# A nanobody against the helical face of a DUF47 protein

A lysine projected from one of the target's helices, and in the starting model all three binding loops of a 125-residue nanobody converged on it. The target was a DUF47 family protein from Thermoprotei. Every gain, loss and neutral result described here, like every structure, was estimated by computation rather than measured.

Target sequence: MEREELSGVVKSIADRKLVEKYLEELRLLNEMMKSIYSVITRADDIDRNTLEQYIKSINTAKEEIELLKKDVLEYISKTSPTLYHREDWLRIATKIYNATDKAGGVIYRLEYILNKKWQIPTFIRQRLANLTDNVIKIINEFANAMRNMILGEKVYEKFKAIDMLEKEADQEYRSIIFTVLESNIATSSMLLLLNIAEMLEDISDIIAMARDDMHIILLNMP

Starting nanobody: QVQLQESGGGLVQPGGSLRLSCAASGLILDFYSMGWFRQAPGKEREFVAMITSYNGKTDYADSVKGRFTISRDNGKNTVYLQMDSLKPEDTAVYYCAASNMYDTSTLLESYVDSWGQGTQVTVSS

Predicted starting complex, target first:
């Protein structure tokens, strides 16, 4: 993409400060998702103290993201005309928060399942871990695309990787649906596991849409 | 404040072995991809090895595959590089690197959030 070479001319202090705030939000979201991955992969034998530590870490990161979002919205609203593409930046801010909210929903449901001591069949757990792994990679590629925009590095390869990872996430999600429906587990467990899988796939979709907003910004940079 | 401290470098004969350590403070290894880079005199710093934060996948430069092994001990907040069958071409300053946001294939230098100070490895007859 020829416009990504021009992103090396993102010299507005306003744009750089905004990107730095988004990168911090994405760092925290990344930590939430890695903690979710760990809870899923350790679900069979995680002790209560360790589970509580992961949940506390996730909730703390979510609260920090909420404070950062508030700061971002104030920054966008107060920044002079030198911040181009304010609507596109706002859409990205909203989408990062929406992804964060979905991640909170995932751990909330996982916590409920684990506190009830309901079993997550190994095959389903492995597929949820694979889906979570894809989500982490999508968040990473988006964050690194945003970092590359500041560094003047190529962004298109990251956008392309997000497309591939989103397709993989969709395929894994579809597989989870049928795996869960064909399993012999209680309906309450089935509903929560389907919700978790859907919310994980929703995060991948949300980040891909935020990538589209960033793509518009790059195509229209002065 | 994130700090990375390398140790374990030194002088070794060709065919010998060394184990580098990178002690981390100010970060939780569970959230960071860790890697090693090296810089030979007069050359650019190059990727050597990485290990991802959450699923433990590894990647290596072609020049070190089969000879070097990266590992991590999250309980000690330490990353290791086991270097076997050392060659004179491995002579370099080795740097520990950390990145919160790169858990895919080869760790690029531009994605490194924190660097160590480096430890010298010299392979000579």
């Amino acid at each position: 993409m020829e416009r990504e070479e021009l992103s090396g001319v993102v010299k507005s202090i306003a744009d750089r400060k905004l990107v730095e705030k988004y990168l911090e939000e994405l760092r925290l979201l990344n930590e939430m998702m890695k903690s979710i991955y760990s809870v899923i992969t350790r679900a069979d034998d995680i002790d209560r103290n360790t589970l509580e530590q992961y949940i506390k870490s996730i909730n703390t990161a979510k609260e920090e993201i909420e404070l950062l979002k508030k700061d971002v919205l104030e920054y966008i609203s107060k920044t002079s005309p030198t911040l181009y593409h304010r609507e596109d930046w706002l859409r990205i801010a909203t989408k990062i928060y929406n992804a964060t909210d979905k991640a909170g929903g995932v751990i909330y449901r996982l916590e409920y399942i684990l506190n009830k001591k309901w079993q997550i069949p190994t095959f389903i757990r492995q597929r949820l871990a694979n889906l979570t792994d894809n989500v982490i990679k999508i968040i990473n590629e988006f964050a690194n695309a945003m970092r590359n925009m500041i560094l003047g590095e190529k962004v298109y390869e990251k956008f392309k990787a997000i497309d591939m990872l989103e397709k993989e996430a969709d395929q894994e999600y579809r597989s989870i649906i049928f795996t869960v429906l064909e399993s012999n587990i209680a309906t309450s467990s089935m509903l929560l596991l389907l919700n978790i899988a859907e919310m994980l796939e929703d995060i991948s979709d949300i980040i891909a849409m935020a990538r589209d907003d960033m793509h518009i910004i790059l195509l229209n940079m002065p | 404040q994130v700090q990375l401290q390398e140790s374990g470098g030194g002088l070794v004969q060709p065919g010998g072995s060394l184990r580098l350590s990178c002690a981390a403070s100010g970060l939780i290894l569970d959230f960071y991809s860790m890697g090693w880079f090296r810089q030979a005199p007069g050359k650019e710093r190059e990727f050597v090895a990485m290990i991802t934060s959450y699923n433990g996948k590894t990647d290596y430069a072609d020049s070190v595959k089969g000879r070097f092994t990266i590992s991590r001990d999250n309980g000690k907040n330490t990353v290791y590089l086991q270097m076997d069958s050392l060659k004179p071409e491995d002579t370099a300053v080795y740097y520990c690197a950390a990145s919160n946001m790169y858990d895919t294939s080869t760790l690029l230098e531009s994605y490194v959030d924190s660097w160590g100070q480096g430890t010298q490895v010299t392979v000579s007859s």

Residues are numbered sequentially along each chain, without an antibody numbering scheme. Each variant was built on the current lead, meaning the best design up to that point, and compared with it.

## CDR1 and CDR3 against the helices

The first variant changed the nanobody's phenylalanine 31 to aspartate. This CDR1 residue lay against the target's Glu31 and Lys34, the lysine where the loops met, and its backbone hydrogen-bonded to Lys34. Predicted affinity fell sharply, and the mutation was dropped. The variant could not be placed reliably on the target, so there were no new contacts to interpret. Plausibly, it suffered both from losing a broad packing surface and from bringing a negative charge toward the target's Glu31.

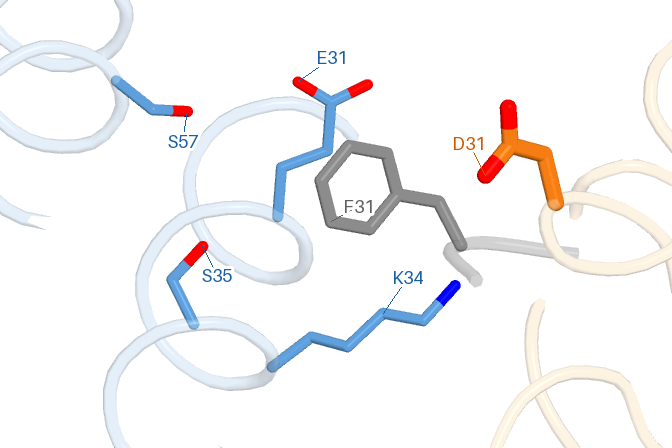
Phenylalanine 31 to aspartate, with the old side chain in gray, the new one in orange, and target residues Glu31, Lys34, Ser35 and Ser57 in blue. These views use one predicted model apiece and draw its polar contacts as dashes; the text follows the consensus of the predictions, so the two can differ.

In CDR3, the next mutation was methionine 101 to phenylalanine. The methionine rested on the target's Leu26, Arg27 and Ala143. The change was predicted to boost binding, and this variant became the current lead. Phe101 kept those neighbors, also reached the target's Asn30 and Asn140, and made a backbone hydrogen bond to Asn144. A broad, rigid ring probably filled this partly nonpolar patch better than a slender, flexible chain.

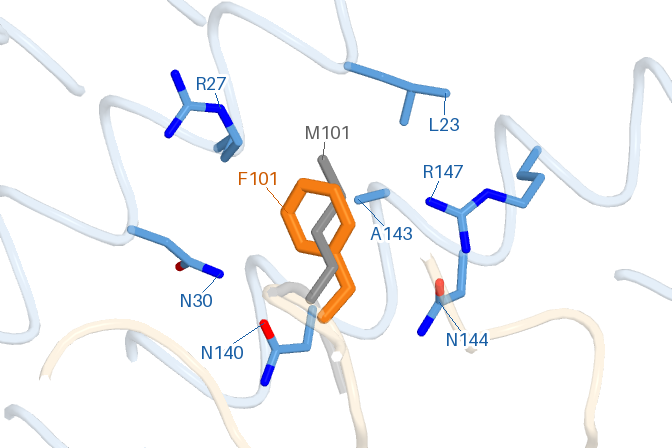
Methionine 101 to phenylalanine, among target residues including Arg27, Asn30, Asn140, Ala143 and Asn144.

Next door came asparagine 100 to histidine. The nanobody's Asn100 touched the target's Arg27 and hydrogen-bonded to Asn30, while its backbone bonded to both Asn30 and Lys34. Predicted affinity rose, and the histidine was carried forward. His100 retained the Arg27 contact and the backbone bond to Lys34, but traded the Asn30 bonds for packing and a hydrogen bond with the target's Glu31. Elsewhere, the nanobody's Tyr111 gained contact with the target's Arg147, while its Ser53 and Tyr111 lost hydrogen bonds to the target's Lys34 and Lys158, respectively. The imidazole may have spanned Arg27 and Glu31 better than the amide could, although so much rearrangement left the cause uncertain.

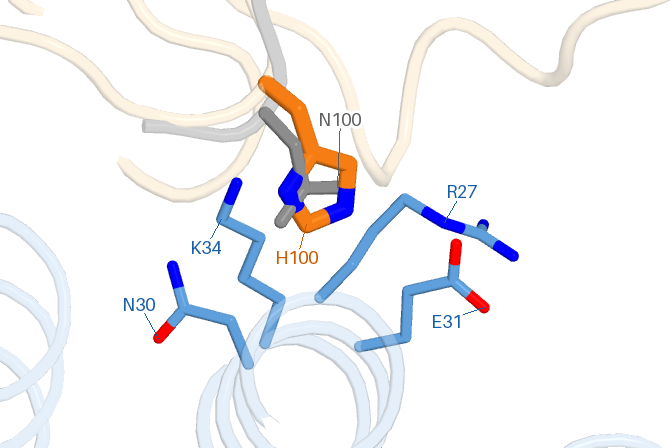
Asparagine 100 to histidine, beside the target's Arg27, Asn30, Glu31 and Lys34.

Farther along CDR3, tyrosine 111 to phenylalanine removed a single hydroxyl group. The tyrosine lay against the target's Asn144, Arg147 and Lys158 and hydrogen-bonded to Asn148. The modelled interaction got weaker, so the tyrosine stayed. Phe111 had the same packing partners and added a backbone hydrogen bond to Arg147, but the bond to Asn148 was gone. That suggested the hydroxyl was useful in these polar surroundings.

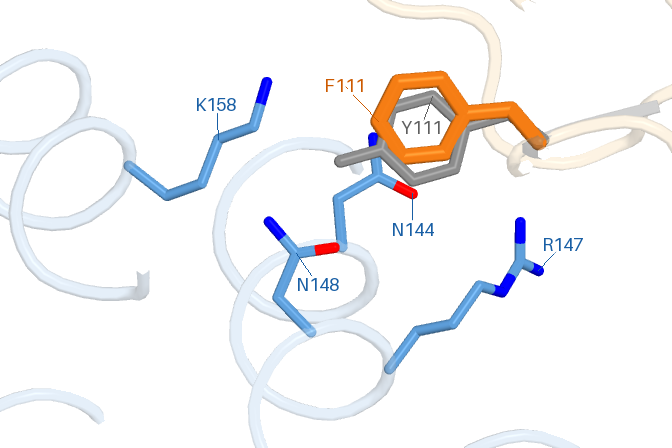
Tyrosine 111 to phenylalanine, with the target's Asn144, Arg147, Asn148 and Lys158.

## CDR2 and CDR1 around the target's Lys34

In CDR2, serine 53 to glycine removed a side chain that by then only grazed the target's Lys34. This mutation was expected to help, and it joined the current lead. Gly53 made no lasting contact with the target, so the contacts did not explain the gain. Glycine allows backbone angles that other residues disfavor, and it may have let the loop settle more comfortably.

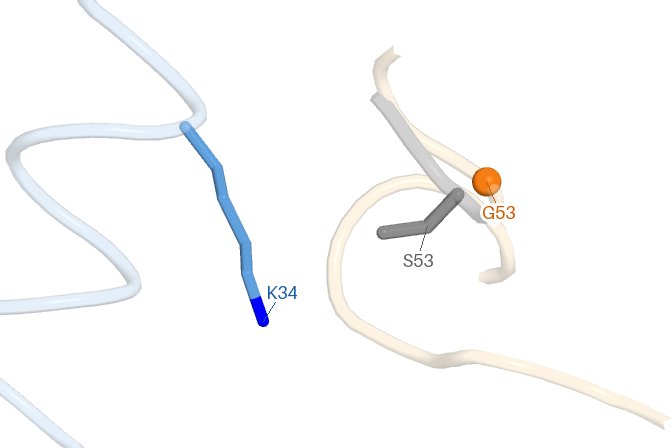
Serine 53 to glycine, near the target's Lys34.

Another CDR1 variant changed phenylalanine 31 to asparagine. The ring still leaned on the target's Glu31 and Lys34, with the backbone bonded to the lysine. The substitution was predicted to diminish binding and was not kept. Asn31 preserved the backbone bond and the contact with Glu31 but no longer packed against Lys34, and the nanobody's Tyr111 lost its packing against the target's Arg147. Since a neutral amide also did worse than phenylalanine, the ring itself probably mattered, and the charge of aspartate may have accounted for the larger loss seen earlier.

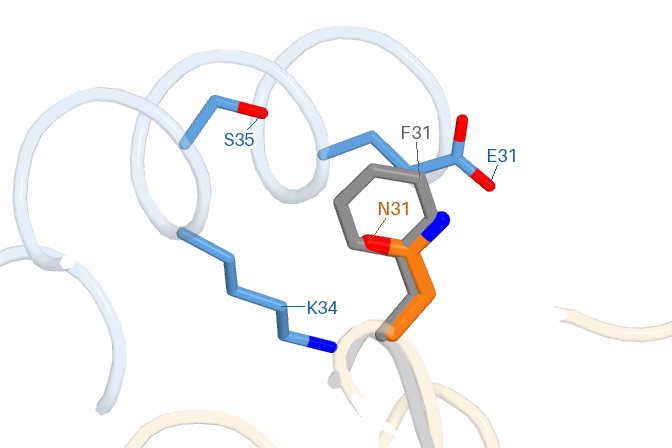
Phenylalanine 31 to asparagine, alongside the target's Glu31, Lys34 and Ser35.

Back in CDR2, tyrosine 54 to valine replaced a residue that touched the target's Lys34, Tyr37, Asp133 and Ile136 and hydrogen-bonded to Asp133. Predicted affinity fell steeply, leaving the current lead unchanged. No dependable bound arrangement emerged. Valine is hydrophobic but short and lacks a hydroxyl, so it probably could neither span this patch nor engage the aspartate.

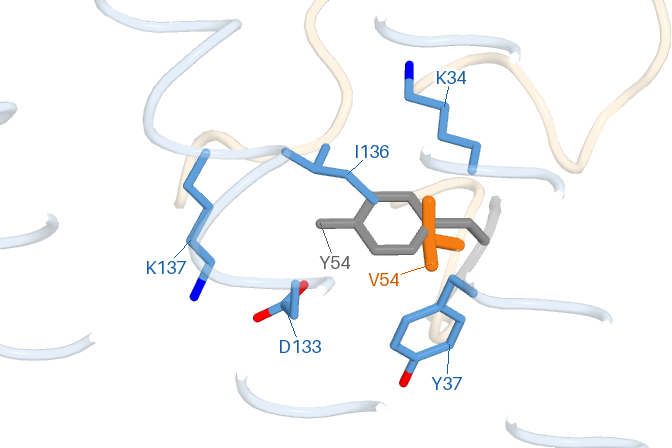
Tyrosine 54 to valine, with the variant laid onto the earlier design's pose beside the target's Lys34, Tyr37, Asp133, Ile136 and Lys137.

Tyrosine 54 to arginine put a long, positive side chain where the ring had stretched from the target's Lys34 and Tyr37 to Asp133 and Ile136. The modelled interaction became much weaker, and the variant was set aside. Arg54 did form a salt bridge with Asp133, but it also pressed against the target's positively charged Lys137, and the nanobody shifted position. Its Phe31 lost contact with the target's Glu31, and its Asn55 lost both its packing against Tyr37 and its hydrogen bond to Asp133. The salt bridge apparently could not make up for the missing ring and the nearby like charge.

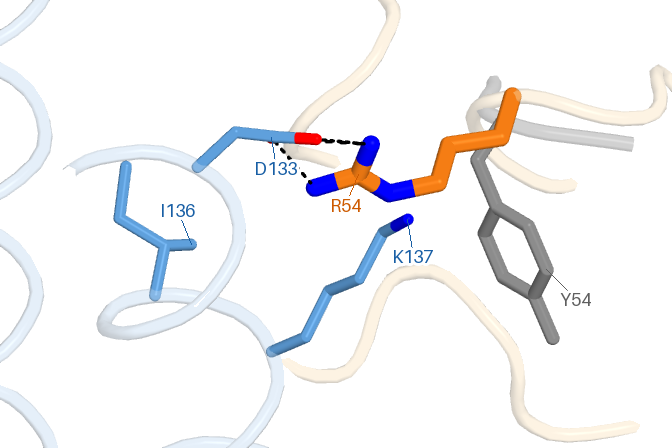
Tyrosine 54 to arginine, with the old binder laid onto the new pose near the target's Asp133, Ile136 and Lys137.

Tyrosine 54 to aspartate exchanged the same ring, and its hydrogen bond to the target's Asp133, for a short acid. This was expected to hurt badly, and Tyr54 remained. The model gave no trustworthy placement for the variant. Repulsion from Asp133 may have contributed, but large predicted losses with nonpolar, positive and negative replacements pointed to a shared cause: none offered tyrosine's combination of a flat ring and a hydrogen-bonding tip.

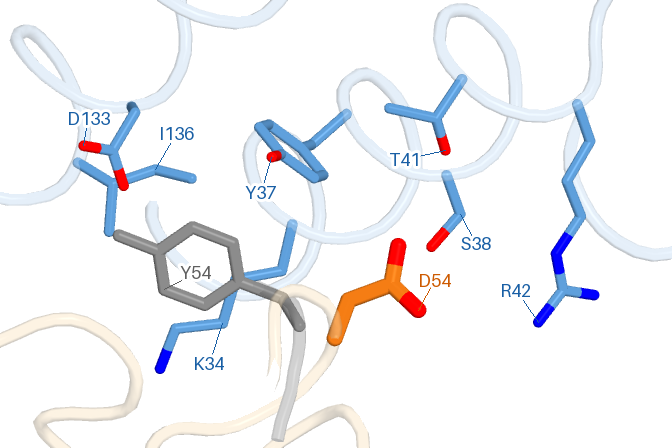
Tyrosine 54 to aspartate, with the variant laid onto the earlier design's pose among target residues including Lys34, Tyr37, Asp133 and Ile136.

## Charges near the target's Glu141 and Lys137

In CDR3, aspartate 103 to glutamate lengthened an acidic side chain by one carbon. Asp103 had originally paired with the target's Lys34, but in the current lead it formed a salt bridge with Lys158 and sat close to the negatively charged Glu141. Predicted affinity fell, and the mutation was discarded. Glu103 had the same charged neighbors, while the nanobody's Phe101 lost its backbone hydrogen bond to the target's Asn144. The extra length may have disturbed the loop without relieving the repulsion.

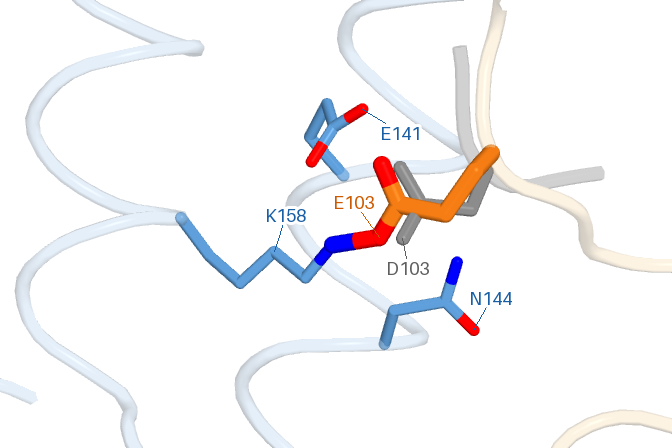
Aspartate 103 to glutamate, with the target's Glu141, Asn144 and Lys158.

Aspartate 103 to asparagine kept the size of that side chain but removed its charge from beside the target's Glu141 and Lys158. Predicted affinity was essentially unchanged, and the current lead retained aspartate. Asn103 gave up the salt bridge and instead touched and hydrogen-bonded to Glu141. Losing an attraction probably about balanced turning a repulsion into a favorable contact.

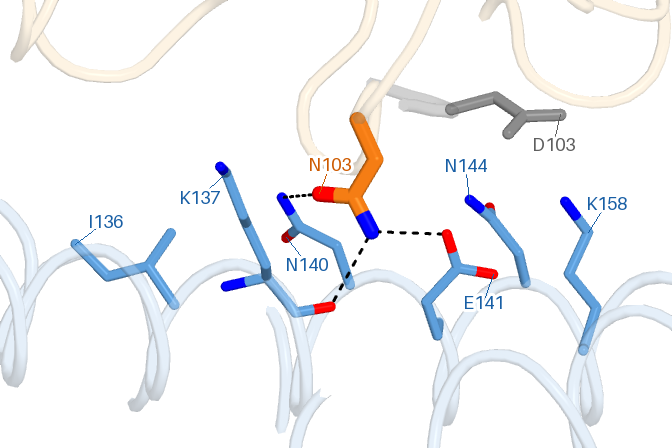
Aspartate 103 to asparagine, among target residues including Asn140, Glu141, Asn144 and Lys158.

One variant combined two CDR2 mutations, threonine 52 to arginine and lysine 57 to serine. Thr52 had no persistent contact with the target, whereas Lys57 sat near the like charge of the target's Lys137. Together they were predicted to boost binding, and both were carried forward. Neither new residue touched the target consistently. In CDR3, Tyr102 gained packing against the target's Asn140 and a backbone hydrogen bond to Asn144, while Phe101 lost its own backbone bond to Asn144 and Tyr111 lost packing against Asn148. Relief of the repulsion between the lysines was a reasonable explanation, but neither mutation was tested alone, so neither could be given the credit.

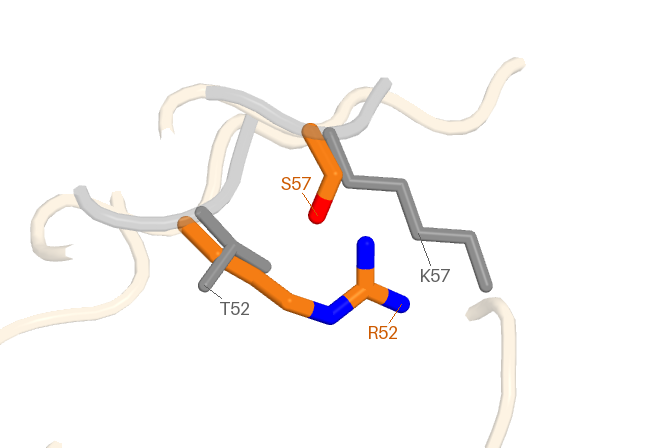
Threonine 52 to arginine and lysine 57 to serine, with no target residue close enough to be drawn.

## CDR3 along the target's Asn140 to Glu153 stretch

Phenylalanine 101 to threonine placed a small polar residue where the nanobody's ring contacted the target's Leu26, Arg27, Asn140 and Ala143. The modelled interaction got far weaker, so Phe101 was retained. Thr101 hydrogen-bonded to the target's Asn140 and Asn144, but the packing disappeared, as did the backbone bond from the nanobody's His100 to the target's Lys34. With phenylalanine predicted to outperform both methionine and threonine, this position seemed to reward nonpolar bulk more than added hydrogen bonds.

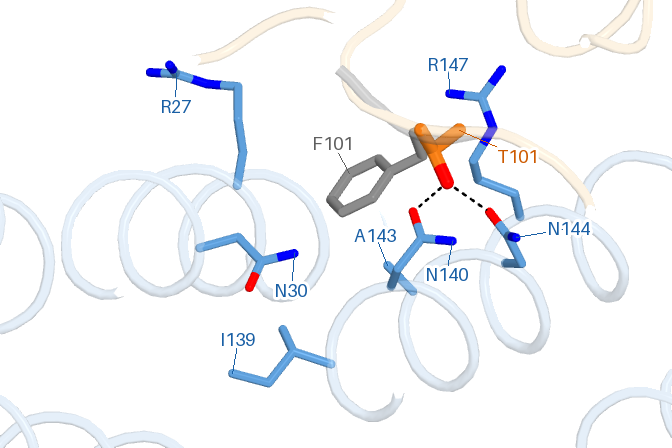
Phenylalanine 101 to threonine, among target residues including Arg27, Asn140, Ala143 and Asn144.

Tyrosine 111 to threonine shortened the CDR3 residue that rested on the target's Asn144 and Arg147 and hydrogen-bonded to Asn148. A large fall in predicted affinity followed, and the current lead stood. Thr111 only brushed Asn144 and Arg147 and made no bond to Asn148. Set beside the milder loss with phenylalanine, this suggested that the ring both supplied packing and held the hydroxyl within reach of its partner.

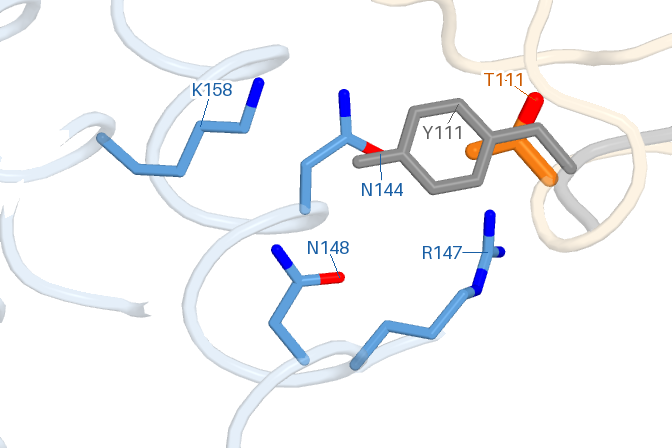
Tyrosine 111 to threonine, beside the target's Asn144, Arg147, Asn148 and Lys158.

At the neighboring nanobody position, serine 110 to lysine extended a residue that made only glancing contact with the target's Arg147 and Leu151. The mutation was expected to hurt and was not adopted. Lys110 lay against the target's Glu153 and formed a salt bridge with it, and the nanobody's Tyr111 gained a backbone hydrogen bond to Arg147. These apparently favorable contacts did not explain the loss. The cost of immobilizing a flexible lysine and stripping away its water may have outweighed them.

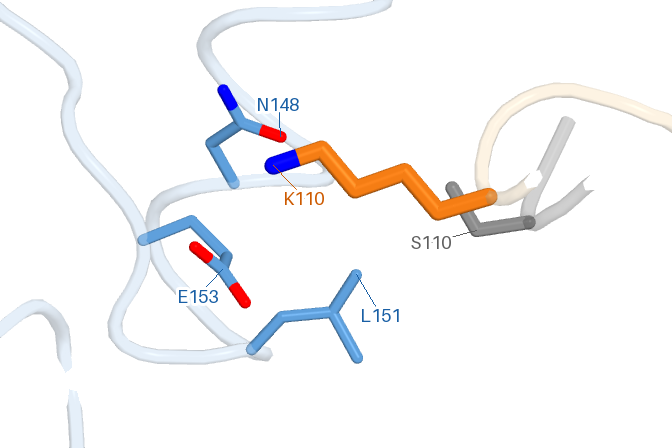
Serine 110 to lysine, near the target's Asn148, Leu151 and Glu153.

## The interface as a whole

The best design carried threonine 52 to arginine, serine 53 to glycine, lysine 57 to serine, asparagine 100 to histidine and methionine 101 to phenylalanine. Its predicted affinity was far above that of the starting nanobody, and its interface was modelled with confidence.

Final nanobody: QVQLQESGGGLVQPGGSLRLSCAASGLILDFYSMGWFRQAPGKEREFVAMIRGYNGSTDYADSVKGRFTISRDNGKNTVYLQMDSLKPEDTAVYYCAASHFYDTSTLLESYVDSWGQGTQVTVSS

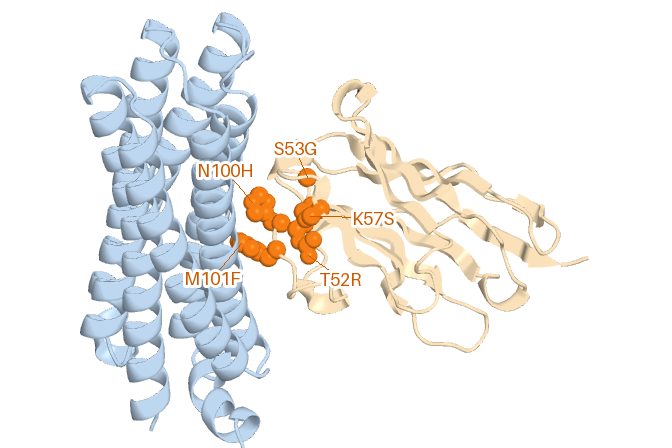
The whole final complex, with the target in pale blue, the nanobody in pale orange, and side chains that differ from the start as orange spheres.

Against this target, the predictions favored an interface carried by aromatic side chains. The nanobody's Phe31 covered the target's Glu31 and Lys34, and its Phe101 filled the patch formed by Leu26, Arg27, Asn140 and Ala143. Tyrosine was preferred where a polar partner lay within reach: Tyr54 spanned the target's Lys34, Tyr37 and Ile136 while bonding to Asp133, and Tyr111 lay along Asn144 and Arg147 while bonding to Asn148.

Around those anchors, the models preferred histidine at nanobody position 100, against the target's Arg27, along with glycine at 53 and the pairing of Arg52 with Ser57. Position 103 did best with a short side chain, either aspartate or asparagine, and position 110 did better with serine than with lysine. Above all, the predictions argued against replacing the aromatic anchors with small or charged residues, even when the exchange offered a new hydrogen bond or salt bridge.